# Minibinder design review: NADH-quinone oxidoreductase subunit C

The target was NADH-quinone oxidoreductase subunit C from Chloroflexota.

Target sequence: MLATDDAVVHAERLPEVARYLRDTLGYTYLSNITAVDYIADGVIELVYHFYSLQGGPPLVVKTRVPRDNPSVPSLTPEWPGADLQEREAYDLYGVIFPGHPDLRRVYMWEEFEGFPMRKDFPKQGDKYLASEDEE

Starting binder: QSFKDLEERFKKIRKKYKKKFLEEDDENSEIGLLLALAYLVYKAWKKYPGNEEEQEKLRKLLEEAFDKLEEEMQ

The two are predicted to dock like this:
């Protein structure tokens, strides 16, 4: 069941919503892309913040994708400011962004195995397995 | 339409959507998309302290979105 108090959209419609915000509502500035690992629900959620240079509240758009194959169309071709943040989500959570011109890791080196911000990633100095907390 | 009238109208639209489409998770449907867009316009309109011209533009967009939603959900 989708939240009715949030703008949660299917990933394939995200660019369409972003264009509406830009072209119709004047929300031309994409300020933030954040990923959240909802391991219990089997999804990764992407949260986008858009701002209008003419004032008003920030507008928040969310999308949820399967954790085992997370894919969200890139906004970088039309919002160059999305570049680094999409790369960060790829690097740290493993989200793929079709259409991104150069999707590559930012913090981890290229041969690094896994995605360190996922909740089942092994904790430093504690376990060698992904953390699937039993409690 | 007053602010309260549009808010009440949106509540009715959301309630009807849940009742009619609850068993079908249809985020990719045109109705689901229209709901997301209407919510975004509503957030902008409700919290925008700006000038009267901008508020009227947002009000009109919101009414258009509501008209289309009500039509699609018949």
């Amino acid at each position: 069941m989708l939240a009715t108090d949030d703008a949660v959209v299917h990933a394939e419609r995200l660019p369409e919503v972003a264009r509406y915000l830009r072209d119709t509502l004047g929300y031309t500035y994409l300020s933030n892309i954040t990923a959240v690992d909802y391991i219990a629900d089997g999804v990764i959620e992407l949260v986008y913040h858009f701002y209008s240079l003419q004032g008003g509240p920030p507008l928040v758009v969310k999308t949820r994708v399967p954790r085992d194959n997370p894919s969200v169309p890139s906004l970088t071709p039309e919002w160059p400011g999305a570049d680094l943040q999409e790369r960060e989500a790829y690097d740290l959570y493993g989200v793929i962004f079709p259409g991104h011109p150069d999707l590559r890791r930012v913090y981890m080196w290229e041969e690094f195995e896994g995605f360190p911000m996922r909740k089942d990633f092994p904790k430093q100095g504690d376990k060698y397995l992904a953390s699937e907390d039993e409690e | 339409q007053s602010f309260k009238d549009l808010e009440e109208r949106f509540k009715k639209i959301r309630k009807k959507y849940k009742k009619k489409f609850l068993e079908e998770d249809d985020e990719n449907s045109e109705i689901g998309l229209l709901l997301a867009l209407a919510y975004l316009v509503y957030k902008a309109w409700k919290k925008y302290p700006g000038n009267e011209e901008e508020q009227e533009k947002l009000r009109k967009l919101l009414e258009e979105a509501f008209d289309k939603l009500e039509e699609e959900m018949q």

Every structure and outcome here was predicted by a model, and none was measured.

## Design 1: R14E and L22E

Binder R14, in helix 1, grazed target T4 and D5, while loop residue L22 had no lasting partner. Here R14E and L22E kept predicted binding about steady, and the starting design remained the incumbent. E14 rested against target L2, and binder K57 lost its hydrogen bond to the target T24 backbone. Both substitutions probably lay too far toward the edge to matter much.

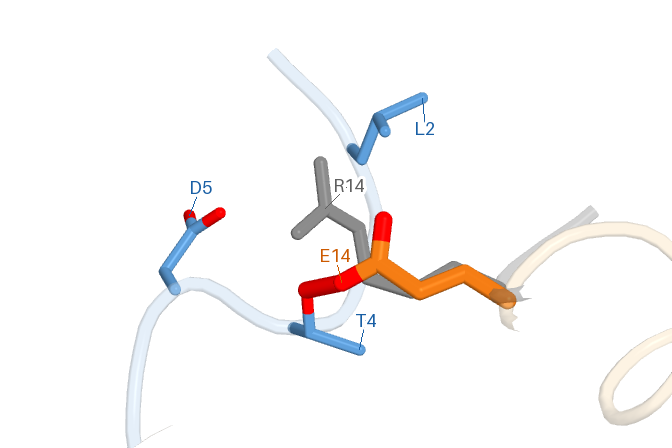
R14E near target L2, T4 and D5, with the old side chain gray, the new one orange and target residues blue. These views use one predicted model apiece and draw its polar contacts as dashes; a bond that most other predictions lack is treated as absent in the text.

## Design 2: L37F

Binder L37, in helix 2, lay against target V17 and Y20. The L37F change hurt predicted binding badly and was dropped. The variant could not be placed reliably on the target, so no contacts explained the loss. The rigid ring may have lacked room among the binder side chains then surrounding it.

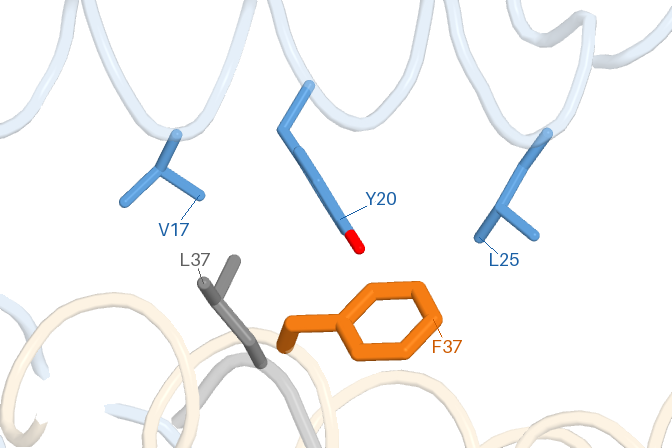
L37F with target V17, Y20 and L25.

## Design 3: E27D, L37F, Y39N and V41A

Binder loop residue E27 was free of the target. In helix 2, L37 touched target V17 and Y20, and V41 touched target Y20 and L25. Binder Y39 covered target D5 to A7 and hydrogen-bonded to the D5 backbone. The computed verdict on these substitutions was stabilizing for binding, and all four entered the incumbent.

F37 kept the leucine's partners, while N39 and A41 made only glancing contact. Binder K43 reached target L59 and the D5 backbone, binder A44 met target Y27, and binder K57 lost its hydrogen bond. Since L37F had failed alone, its surroundings evidently mattered. Shrinking position 41, one helical turn away, may have made room for the ring, though no design isolated this.

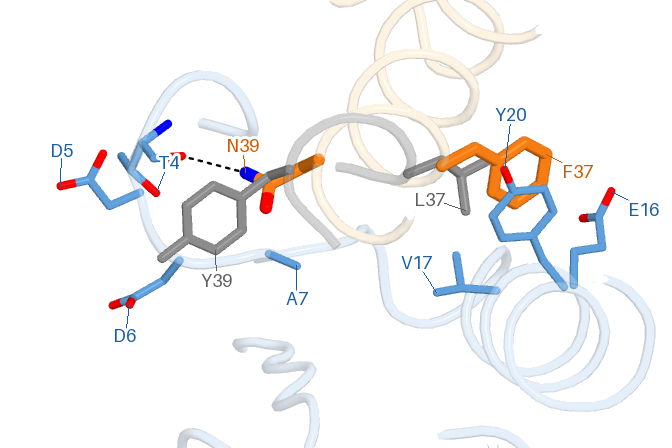
Y39N and L37F with target T4 to A7, E16, V17 and Y20.

## Design 4: Y17F, D27E, E30I and L40Y

Binder Y17 touched target A3, and binder D27 had no partner. In helix 2, E30 formed a salt bridge with target R13, and L40 sat among target A7, L21 and V61. Against the incumbent, this variant was predicted to bind far more weakly and was discarded. No dependable complex emerged. Losing the charge pair and forcing a large phenol into a hydrophobic site were both plausible causes.

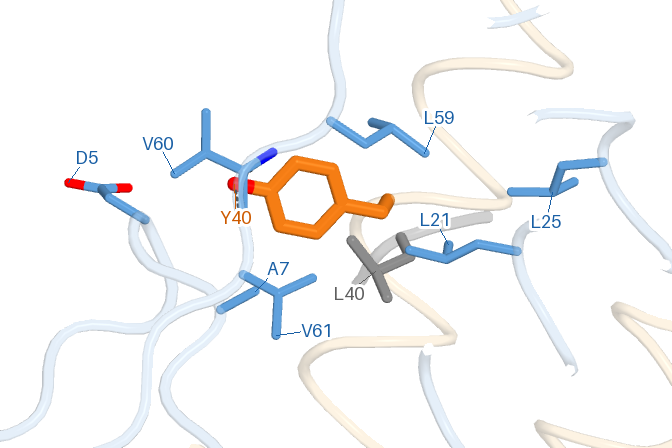
L40Y with nearby target residues, including A7, L21, L59 and V61.

## Design 5: S29D and L61M

Binder loop residue S29 hydrogen-bonded to target R13, and L61, in helix 3, touched target T24. The predicted affinity conferred by S29D and L61M trailed that of the incumbent, which stayed.

D29 made a salt bridge with target R13 and touched H10, but also approached target E12. M61 extended to target L25 as well as T24. Repulsion between the two acids may have outweighed the added contacts, although the methionine could also have been responsible.

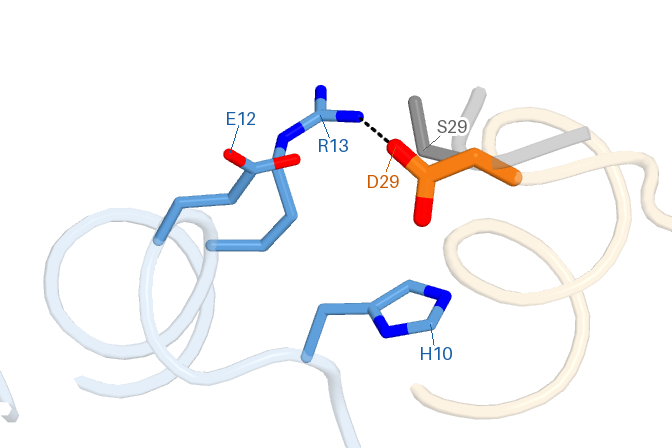
S29D with target H10, E12 and R13.

## Design 6: L33A and A36I

In binder helix 2, L33 leaned on target R13 and E16, and A36 brushed target V9 and V17. Given L33A and A36I, the variant was expected to fall far short of the incumbent in binding, and neither was kept. Its placement was uncertain. Alanine may have removed useful packing at 33, or branched isoleucine may have wedged the helix away at 36.

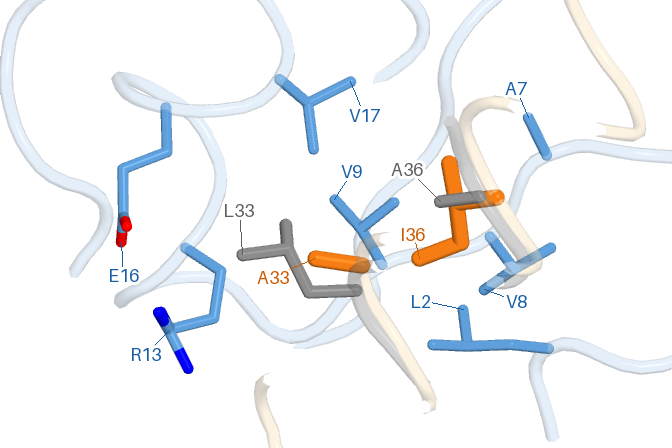
L33A and A36I, overlaid on the earlier design's pose, near target V9, R13, E16 and V17.

## Design 7: S29A, L33F, F37I and A65L

Binder S29 hydrogen-bonded to target R13, L33 touched target R13 and E16, and F37 met target V17 and Y20. Binder A65 lay outside the interface. Here the four substitutions lowered predicted binding sharply, leaving design 3 in place. No trustworthy binding mode was found. Moving the aromatic bulk one turn along helix 2 might have spoiled the fit, and alanine could not supply the serine's hydroxyl.

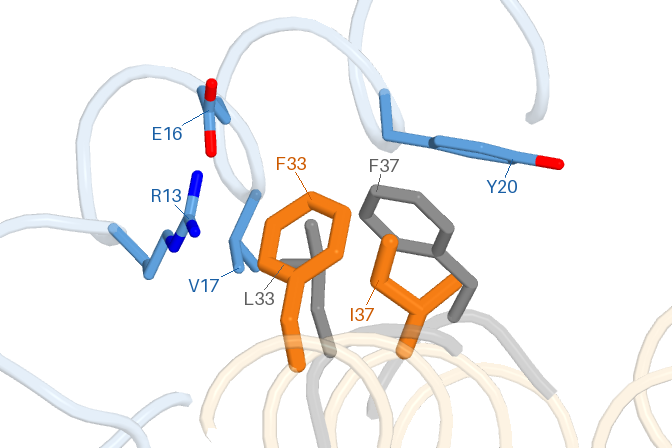
L33F and F37I with target R13, E16, V17 and Y20.

## Design 8: D25A and K43L

Binder loop residue D25 had no regular partner, whereas K43, in helix 2, touched target L59 and hydrogen-bonded to the target D5 backbone. The paired change helped predicted binding, making this design the incumbent.

L43 settled against target D5 and D6, and A25 remained unengaged. Binder N28 now touched target H10 and formed side-chain and backbone hydrogen bonds with target R13. Removing the aspartate may have let the loop seat better, but the two substitutions were not tested separately.

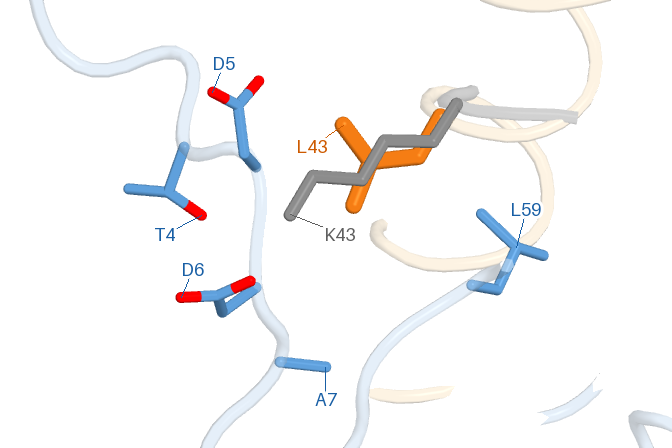
K43L with target T4 to A7 and L59.

## Design 9: N28G, S29Q, E30D and A44V

Binder N28, S29 and E30 met target R13 through hydrogen bonds, a light touch and a salt bridge, respectively. N28 also touched target H10, and binder A44 touched target Y27. The modelled verdict was strongly destabilizing for binding, so design 8 stayed.

The bound arrangement was unresolved. Glycine's missing side chain and aspartate's shorter reach could have loosened the hold on target R13, while valine may have crowded target Y27.

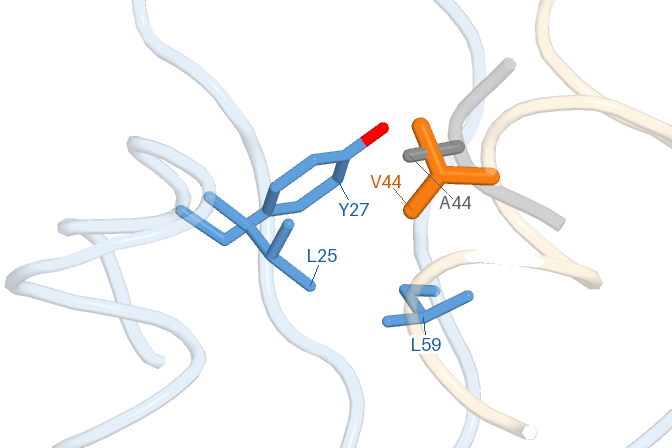
A44V with target L25, Y27 and L59.

## Design 10: K19R

Binder K19, in helix 1, made no sustained contact with the target. The K19R variant and the incumbent were predicted to bind about equally, so lysine was retained. Arginine found no partner either, consistent with a charge-preserving swap away from the interface.

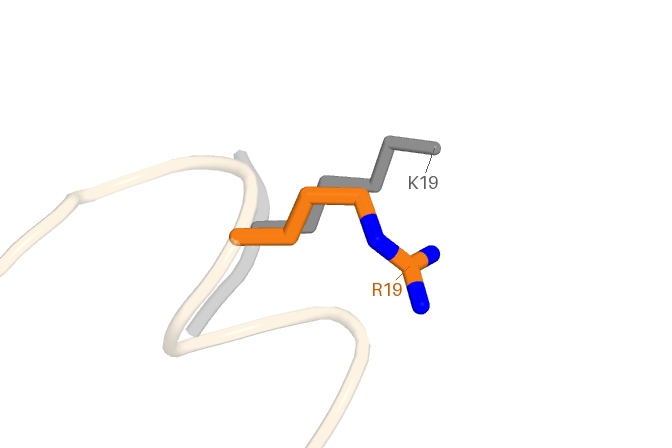
K19R, with no target residue near enough to draw.

## Design 11: K18D, N28K, F37L and K47G

Binder K18 was unengaged, N28 held target H10 and R13, and F37 covered target E16, V17 and Y20. Binder K47 touched target P57 and hydrogen-bonded to the P58 backbone. The affinity computed for these substitutions trailed the incumbent's, and none was adopted.

The binder shifted on the target. K28 disengaged, L37 retained only target V17 and Y20, and G47 merely skimmed target G56 and P57. Binder L40 and L43 gained target L59, but weakened anchors at both ends of helix 2 probably counted for more. Lysine would also be a poor neighbor for the positive target R13.

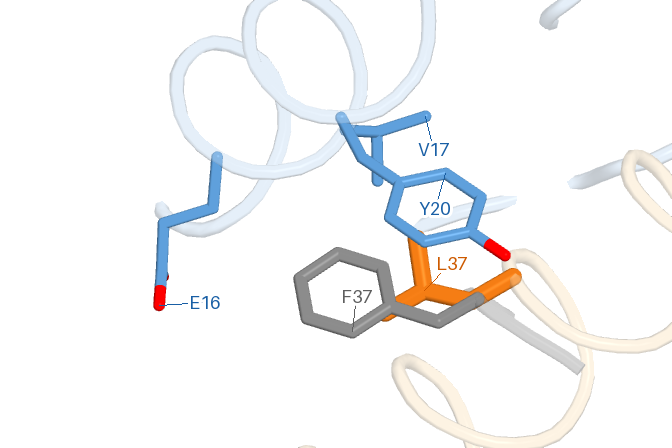
F37L with target E16, V17 and Y20.

## Design 12: L58F and M73L

In binder helix 3, L58 just reached target L25, and M73 had no partner. Given L58F and M73L, the variant was expected to fall short of the incumbent in binding and was set aside.

F58 pressed against target L25, L73 stayed free, and binder Y48 lost its contacts with target Q54 to G56. The larger ring may have gained local packing at the expense of the neighboring loop contacts.

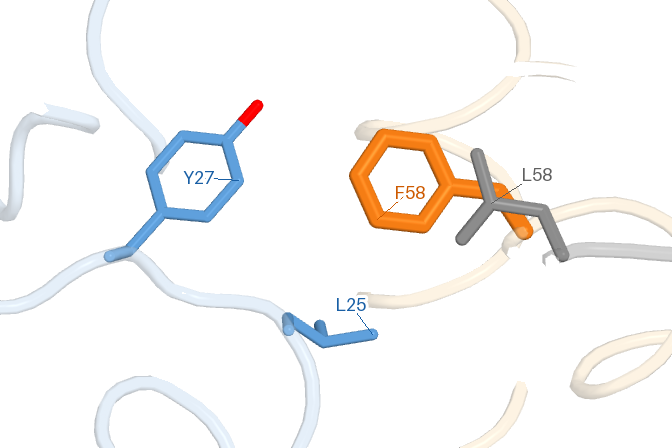
L58F with target L25 and Y27.

## Design 13: A36S and L61Q

Binder A36 lightly touched target V9 and V17, and binder L61 rested on target T24. Here A36S and L61Q left predicted binding essentially unchanged, and design 8 continued.

S36 made similarly faint contacts, and Q61 still met target T24. Elsewhere, binder K47 and Y48 lost hydrogen bonds to the target backbone as packing grew around target L25 and Q54. Serine was probably small enough for 36, and 61 seemed to tolerate polarity.

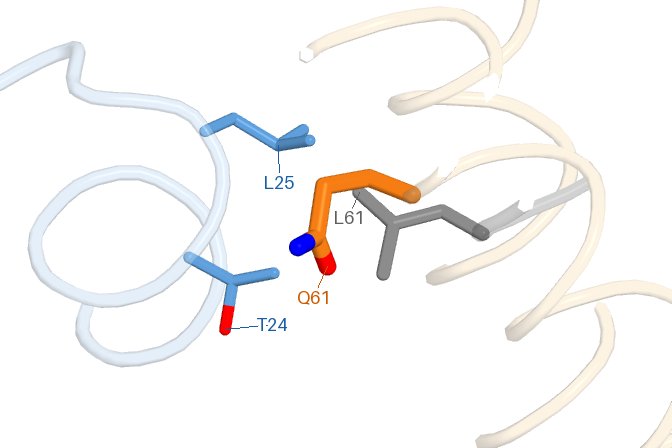
L61Q with target T24 and L25.

## Design 14: L58F and L61Q

Binder L58 grazed target L25, and binder L61 touched target T24. The combined change hurt predicted binding and was not carried forward.

F58 contacted target L25 and Y27, and Q61 contacted target T24 and L25, yet binder Y48 again lost its bond to target Q54. That bond was also absent in the neutral design 13, so its loss alone was no explanation. With both L58F designs faring worse, bulk at 58 was the likelier liability.

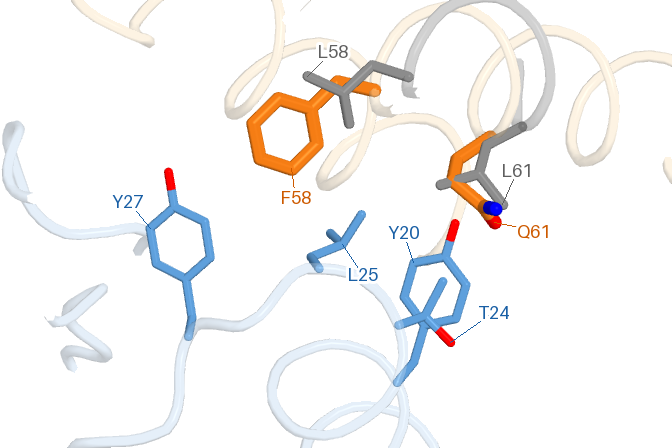
L61Q and L58F with target Y20, T24, L25 and Y27.

## Design 15: N28D, A36E, Y42W and Y48K

Binder N28 engaged target H10 and R13, A36 brushed target V9 and V17, and binder Y42 was free. Binder Y48 lay along target G55 and G56 and hydrogen-bonded to the Q54 backbone. The predicted verdict was heavily destabilizing for binding, and the incumbent stood.

D28 and W42 had no lasting contacts, while K48 turned to target Y27 and S52. E36 bonded to the target H10 backbone and paired with target R13, but binder E30 lost its own salt bridge. The new acid may have competed for that arginine and disrupted a better network.

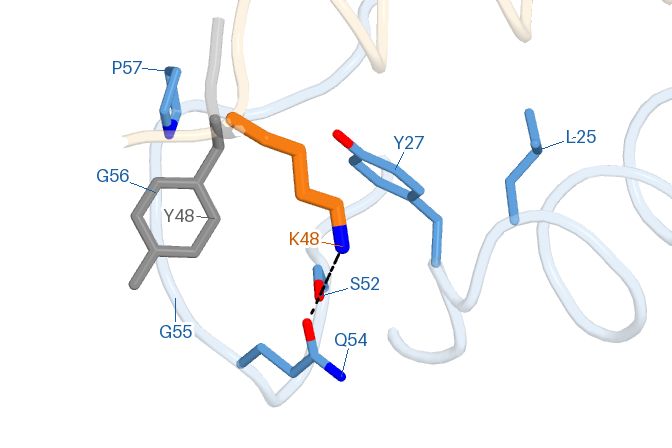
Y48K with nearby target residues, including Y27, S52 and Q54 to P57.

## Design 16: N39H

Binder N39, in helix 2, made only marginal contact with target D6 and A7. Compared with the incumbent, the N39H variant was predicted to bind more tightly, and it took over.

H39 hydrogen-bonded to the target D5 backbone and lay against D5 and A7. Binder R14 gained a salt bridge to target D5, and binder E24 and A36 met target V8 and V9, respectively, although binder L43 left target D5. The compact polar ring plausibly restored the starting tyrosine's role in holding the target's N-terminal loop.

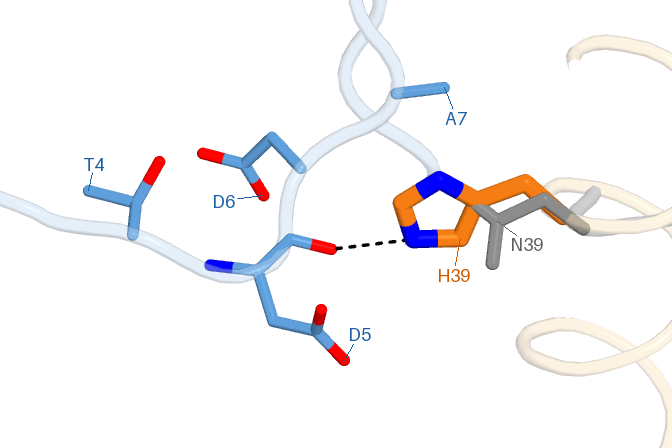
N39H with target T4, D5, D6 and A7.

## Design 17: H39N and Y48N

Binder H39 held target D5 and A7, and binder Y48 hydrogen-bonded to target Q54. The predicted affinity conferred by H39N and Y48N trailed that of the incumbent, so both were rejected.

N39 bonded to the target D6 backbone instead, and N48 scarcely reached target Y27, G55 and G56. The binder R14 salt bridge disappeared. Reversing the preceding gain could account for the decline, leaving the effect of Y48N uncertain.

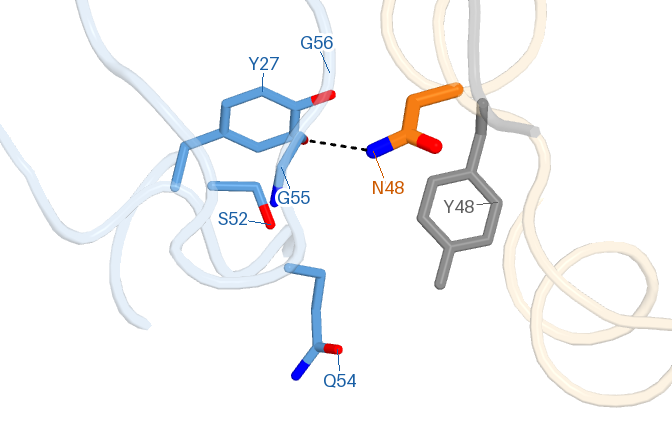
Y48N with target Y27, S52 and Q54 to G56.

## The best design and what the target wants

Design 16 was the best overall, with a confidently modelled interface and far better predicted binding than the start. It carried D25A, E27D, L37F, Y39H, V41A and K43L.

Final binder: QSFKDLEERFKKIRKKYKKKFLEEADDNSEIGLLLAFAHLAYLAWKKYPGNEEEQEKLRKLLEEAFDKLEEEMQ

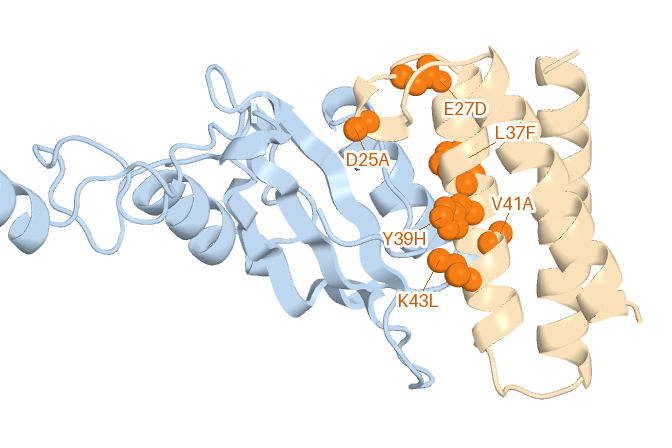
The final complex, with the target pale blue, the binder pale orange and side chains that differ from the start as orange spheres.

The predictions favored a hydrophobic face on binder helix 2: L33 against target R13 and E16, F37 against target V17 and Y20, and L40 among target A7, L21, L59 and V61. Small residues at binder 36, 41 and 44 and leucine at 43 completed that face. Phenylalanine at 37 was favored only alongside other substitutions, including V41A.

Around this core, they favored polar anchors: an amide at binder 28 and glutamate at 30 for target R13, lysine at 47 for the target P58 backbone, and tyrosine at 48 for target Q54. Histidine at binder 39, facing target D5, was the only predicted gain traced to a single substitution.

The predictions disfavored bulk at binder 36, 40, 44 and 58, an acid near target E12, and disturbance of the network around target R13. These cautions came from combined substitutions, so each remains an inference.